A lone tryptophan, the only one in its chain, sits on a strand beside a patch of aliphatic and acidic side chains. That patch belongs to our target, the E2 component of 2-oxoglutarate dehydrogenase (dihydrolipoamide succinyltransferase) from Actinomycetes, possibly just one domain of it.

Here is the target: MFEVRMPQLGETVSTGTVNVWLKSVGEAVRADEPLLEIGTDKVDTEIEAQADGTLLEIRVGEGEEVPVGTVLAVIG

And here is the nanobody we start from: QVQLVESGGGLVQAGGSLRLSCAASGFTGEILAMHWYRQAPGKEREWVAAIIIANGETHYADSVKGRFTISRDNAKNTVYLQMNSLKPEDTAVYYCNVAARKRRHGSESYWGQGTQVTVSS

A model of the two together, with the target as the first chain:
């Protein structure tokens, strides 16, 4: 079970927005595959899956802004 | 209108069993996965189990593996949680959650109102 969390993209950045999901719940994912794009007021970046598995759940939808550390999705 | 209705909760002694049901209705998009969560008093809501609808894959939190089984009725969009060997720490409100397709990627999440499970020692 792997929790995908909103990363800290800069020292002064405390939140980020999910711009777009690149996988759907139920899809197989591999480590290093693109999983979603996130953004801040400074930068957009693509987040890769850090584990092999199945995308079990998306907890934060497209357009939502959440604090660093928030669980975005679960791979299992 | 989307509805998720949990049932089957109650009071049971430690070592006992309960079976929870969650009936989903009113969805216009494809249901992708169904989950159980629980929330004990004073604690954050925690994930318990998931079933992937397309292929029937099941996944469990470590705290319930070997004791709980998630399953579904293919004809009715109903998911079950069979809870065996219950412990007092399993006491919580159990919530059904559905992930449904709304766009090509991603999903939208829907929650039931919960059913109370109380395990006495």
């Amino acid at each position: 079970m792997f929790e995908v969390r909103m990363p800290q993209l800069g020292e002064t950045v405390s939140t980020g927005t999910v711009n777009v999901w690149l996988k759907s719940v139920g899809e197989a994912v591999r480590a290093d595959e693109p999983l979603l794009e996130i953004g801040t007021d400074k930068v957009d970046t693509e987040i890769e899956a850090q584990a092999d598995g199945t995308l079990l759940e998306i907890r934060v939808g497209e357009g939502e802004e959440v604090p660093v550390g928030t669980v975005l999705a679960v791979i299992g | 209108q989307v509805q998720l209705v949990e049932s089957g909760g109650g009071l049971v002694q430690a070592g006992g069993s309960l079976r929870l049901s969650c009936a989903a209705s009113g969805f216009t998009g494809e249901i992708l996965a169904m989950h159980w969560y629980r929330q004990a008093p004073g604690k954050e809501r925690e994930w318990v189990a998931a079933i992937i609808i397309a292929n029937g894959e099941t996944h469990y939190a470590d705290s319930v593996k070997g004791r709980f089984t998630i399953s579904r009725d293919n004809a009715k969009n109903t998911v079950y949680l069979q809870m065996n060997s219950l412990k007092p720490e399993d006491t919580a409100v159990y919530y059904c959650n559905v992930a449904a397709r709304k766009r090509r990627h991603g999903s939208e999440s829907y929650w039931g109102q919960g059913t109370q499970v109380t395990v006495s020692s």

All the structures and binding effects that follow are predicted by computation, and none is measured.

At the outset, the binder's Leu32, Ala99 and Ser107 gather around target Val25, while its His35 and Tyr37 hydrogen-bond to the strand carrying target Leu56 and Glu57. The CDR3 loop runs along target residues 22 to 25. Every mutation is in the binder, and each mutant is compared with the parent sequence, the best design so far.

We begin with L32M+R104S, which underperforms in silico. In the parent sequence, Leu32 of CDR1 rests on target Val25, and the backbone of Arg104 in CDR3 hydrogen-bonds to target Ser24. The mutant cannot be placed reliably, so its contacts are unknown.

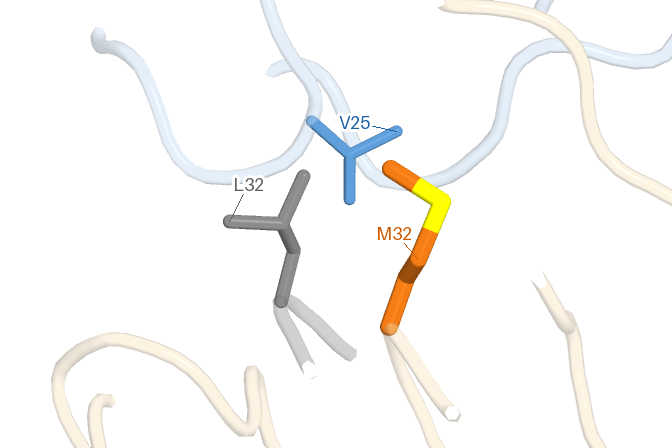
L32M beside target Val25, with the old side chain gray, the new one orange and the target's residues blue. These views use one predicted model apiece and draw its polar contacts as dashes; the text follows the consensus of the predictions, so the two can differ.

With L32A+H59Y+R101Y, predicted binding is weaker. Alanine shortens the side chain on target Val25, and tyrosines replace both the CDR2 histidine lying against target Leu56 and the CDR3 arginine grazing target Ser24. No dependable structure emerges to tell these effects apart.

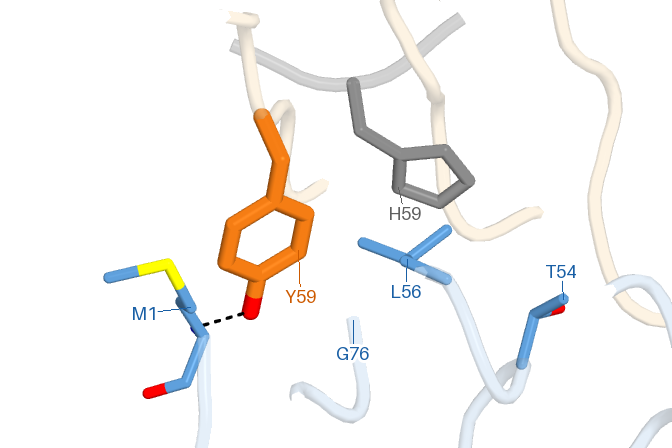
H59Y with target Met1, Thr54, Leu56 and Gly76.

H35I+H59V is expected to reduce affinity. Isoleucine cannot make the hydrogen bond that His35 of CDR1 offers the backbone of target Leu56, and valine has less reach than His59. Either could matter, but the mutant's placement is uncertain.

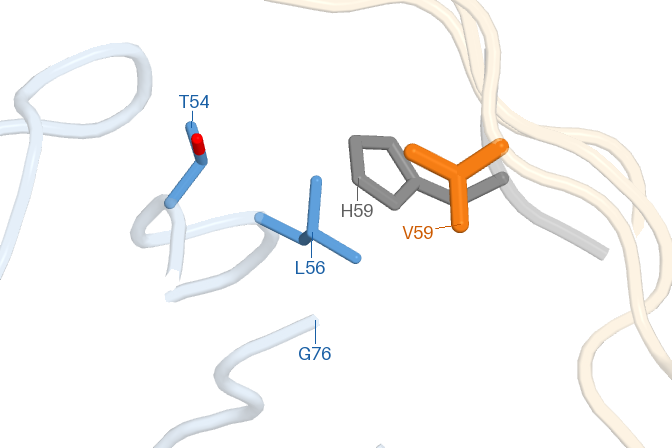
H59V with target Thr54, Leu56 and Gly76.

Next, L32F+A33P+S107L underperforms in silico. All three positions border target Val25, Ala33 only faintly. Larger side chains and a rigid proline may crowd that spot, though there is no trustworthy complex to confirm it.

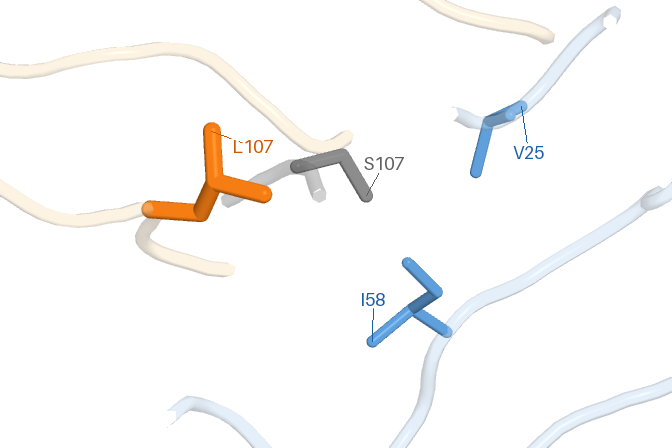
S107L, overlaid on the parent's pose, near target Val25 and Ile58.

Predicted binding is weaker for A33G+I52A+S107A. Here every side chain shrinks, including Ile52 of CDR2, which covers target Gly26 and Thr54. Lost packing is a plausible cause, although the binding mode is unresolved.

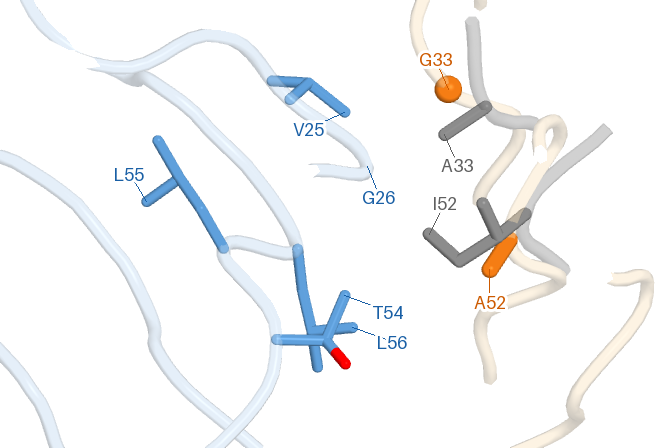
I52A and A33G, overlaid on the parent's pose, with target Val25, Gly26, Thr54 and Leu56.

A99Q+H105N outperforms the parent sequence in silico. Ala99 meets only target Val25, whereas glutamine also reaches target Glu57 and hydrogen-bonds to the backbone of Ile58. Further along CDR3, His105 bonds to the backbone of target Leu22; asparagine bonds instead to the backbone of Trp21, our tryptophan, and to Ser24, while lying along residues 21 to 23. Amides both donate and accept hydrogen bonds, which probably suits this exposed backbone.

Elsewhere, binder Tyr37 gains a bond to target Arg59, while binder Gly106 loses its bond to target Lys23 and Ser107 eases off Val25. We carry both mutations forward.

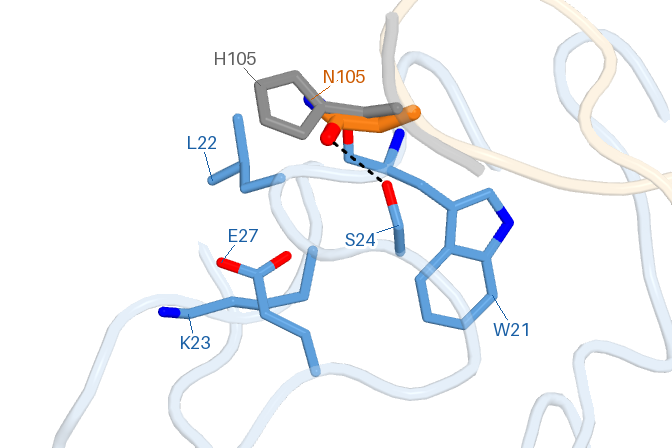
H105N with target Trp21, Leu22, Lys23 and Ser24.

R104P+G106D+E108D is expected to enhance affinity. Gly106 only brushes target Trp21, but aspartate settles against target Gly61 and Glu62 and hydrogen-bonds to the latter's backbone, apparently outweighing the nearby like charge. Pro104 gives up the backbone bond to target Ser24, though it may stiffen the loop, and position 108 has no lasting contact before or after. All three join the parent sequence.

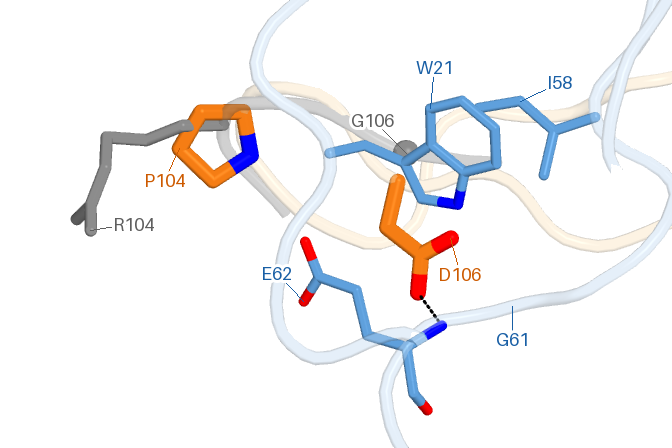
G106D and R104P with target Trp21, Ile58, Gly61 and Glu62.

Q99A+N105H+D106G restores three original residues, and predicted binding is far weaker. The bonds to the backbones of target Ile58, Trp21 and Glu62 disappear. Binder Tyr37 also lets go of target Arg59, and binder Arg103 loses its salt bridge to Glu62. Gly106 bonds to target Lys23 and Ser24 again, which seems poor compensation.

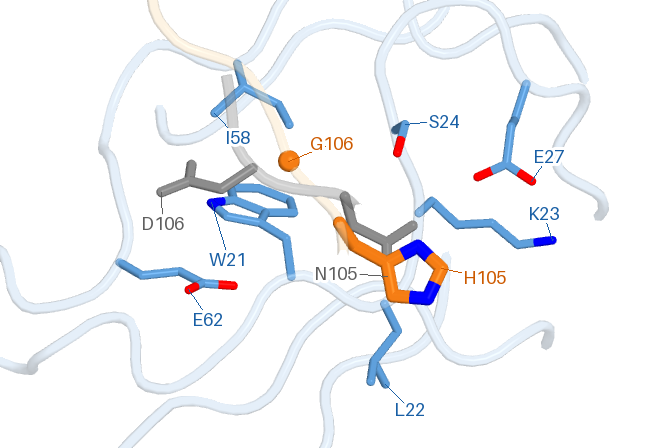
N105H and D106G with target Trp21 to Ser24, Ile58 and Glu62.

Q99A+N105H underperforms the parent sequence in silico, though less severely. The bonds to target Ile58 and Trp21 go, but His105 still lies along target residues 21 to 23 and bonds to Ser24. This mutant differs from the previous one only in keeping Asp106, so the aspartate appears to soften the loss.

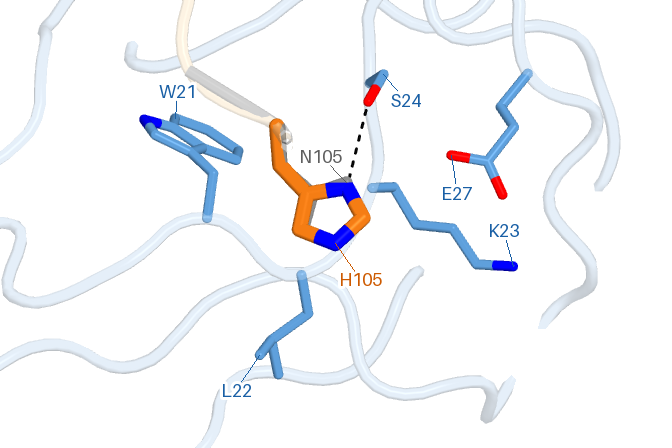
N105H with target Trp21, Leu22, Lys23 and Ser24.

For H59R+R101N+R103L, we expect sharply reduced affinity. It puts a charge beside hydrophobic target Leu56, alters a glancing contact with target Ser24 and removes the arginine that pairs with target Glu62. With no reliable placement, we cannot apportion the blame.

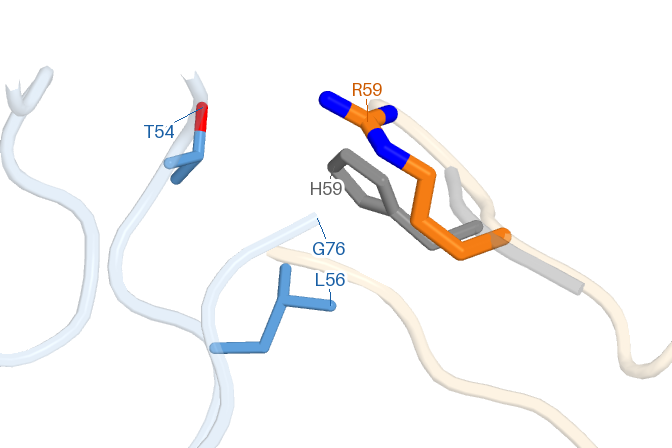
H59R with target Thr54, Leu56 and Gly76.

Q99A+D106G underperforms by a wide margin in silico. Ala99 keeps only target Val25, Gly106 turns back to target Lys23 and Ser24, and the salt bridge from binder Arg103 is lost. Keeping Asn105 seems unable to make up for the missing bonds to target Ile58 and Glu62.

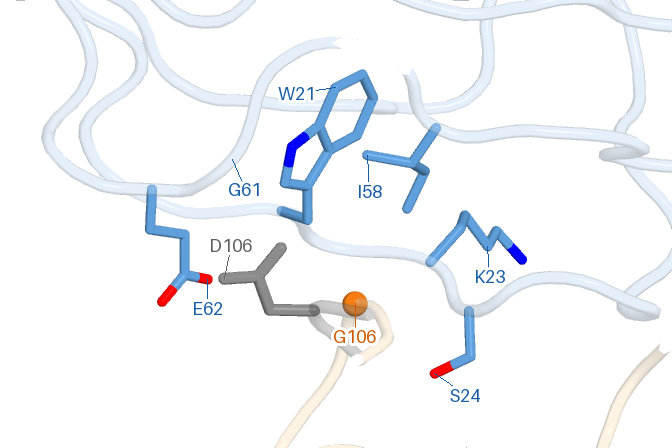
D106G with target Lys23, Ser24, Gly61 and Glu62.

With L32F+H59W, predicted binding is much weaker. Phe32 still sits on target Val25, and Trp59 spreads beyond target Leu56 to Thr54 and Gly76. However, the binder's own Glu57 loses its hydrogen bond to target Thr54. The bulky ring may displace that bond, though the contacts hardly explain so large a drop.

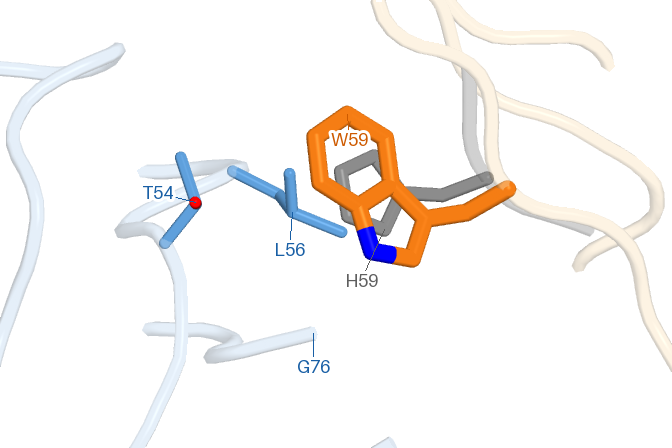
H59W with target Thr54, Leu56 and Gly76.

For G29R+R103G, predicted binding is stronger. Position 29 in CDR1 makes no persistent contact either way, and Gly103 abandons the salt bridge to target Glu62. Meanwhile, binder Asn105 and the backbone of Pro104 gain hydrogen bonds to target Ser24. Perhaps glycine lets the loop settle, but neither mutation is tested alone. Both are carried forward.

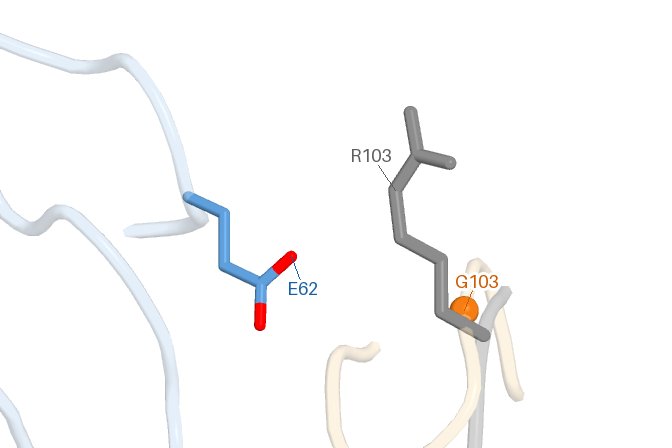
R103G with target Glu62.

A33W+H59L is expected to reduce affinity greatly. Ala33 lightly touches target Val25 and Leu56, where tryptophan may simply not fit, and leucine replaces the histidine ring against Leu56. The mutant finds no convincing position, so this remains an inference.

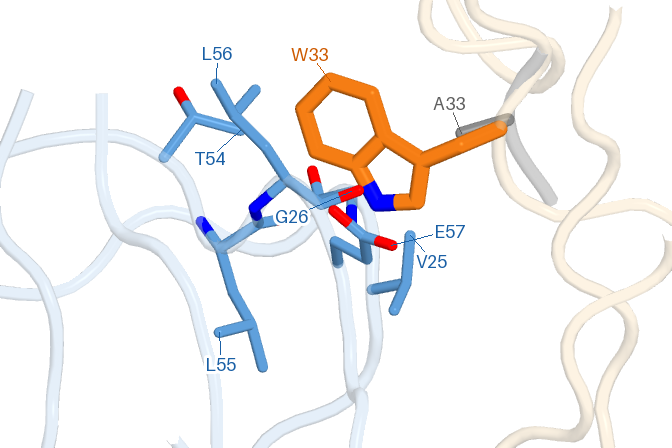
A33W, overlaid on the parent's pose, with target Val25, Gly26 and Thr54 to Glu57.

H59S+Q99K underperforms badly in silico. Serine offers target Leu56 little surface, and lysine replaces the amide that bonds to target Ile58. Although target Glu57 is close by, a positive charge does not rescue this mutant, whose contacts cannot be established.

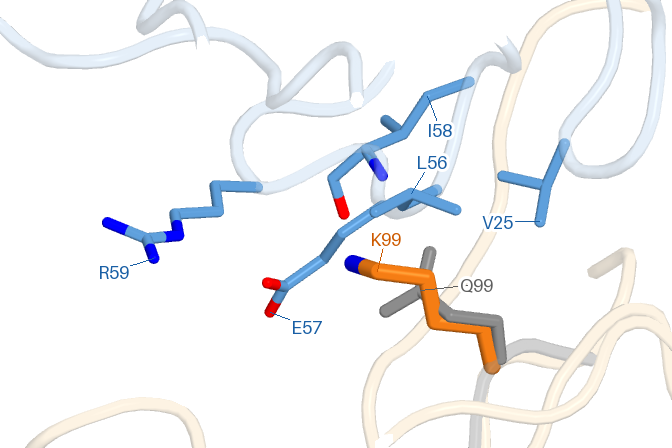
Q99K, overlaid on the parent's pose, with target Val25, Glu57, Ile58 and Arg59.

A33G+D106E+S107K gives far weaker predicted binding. Glutamate may be too long to keep the aspartate's backbone bond, while still bringing its charge near target Glu62. But the other mutations both border target Val25, and without a credible complex the cause stays open.

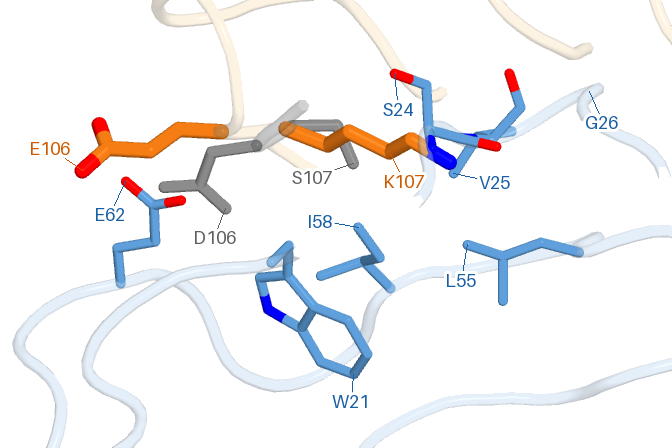
D106E and S107K, overlaid on the parent's pose, with target Trp21, Val25, Ile58 and Glu62.

The best design overall therefore carries G29R+A99Q+R103G+R104P+H105N+G106D+E108D. It far outperforms the starting nanobody in silico, with moderate confidence in its modelled interface.

Here is its sequence: QVQLVESGGGLVQAGGSLRLSCAASGFTREILAMHWYRQAPGKEREWVAAIIIANGETHYADSVKGRFTISRDNAKNTVYLQMNSLKPEDTAVYYCNVQARKGPNDSDSYWGQGTQVTVSS

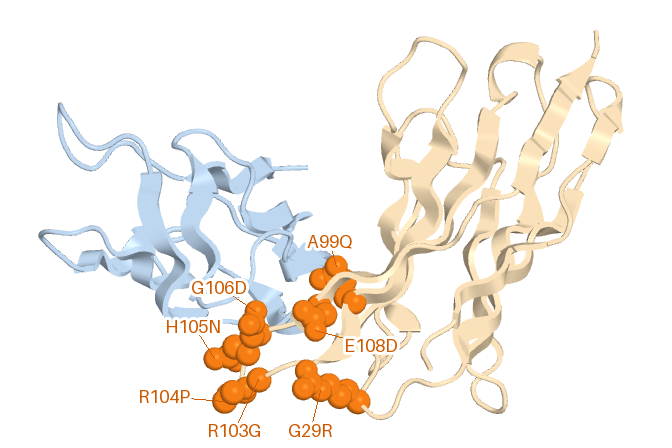
The whole final complex, with the target pale blue, the binder pale orange and the side chains that differ from the start as orange spheres.

So what does this target want? The predictions favor polar CDR3 side chains that reach its backbone: glutamine at 99 for target Ile58, asparagine at 105 for target Trp21, and aspartate at 106 for target Glu62. The aspartate has the most direct support. The salt bridge from binder position 103 appears dispensable, and glycine and proline at 103 and 104 are compatible with bonding to target Ser24.

Around that loop, the favored design keeps its original contacts. The binder's Leu32 lies on target Val25, its Ile52 on Gly26 and Thr54, its His59 on Leu56 and its Trp47 on Met1, while its His35, Tyr37 and Glu57 supply hydrogen bonds. Every mutant that alters binder Leu32, Ala33, His59 or Ser107 underperforms in silico, though always alongside other mutations. The predictions thus favor leaving the fit around target Val25 and Leu56 as it is at those positions, avoiding both added bulk and trimmed side chains.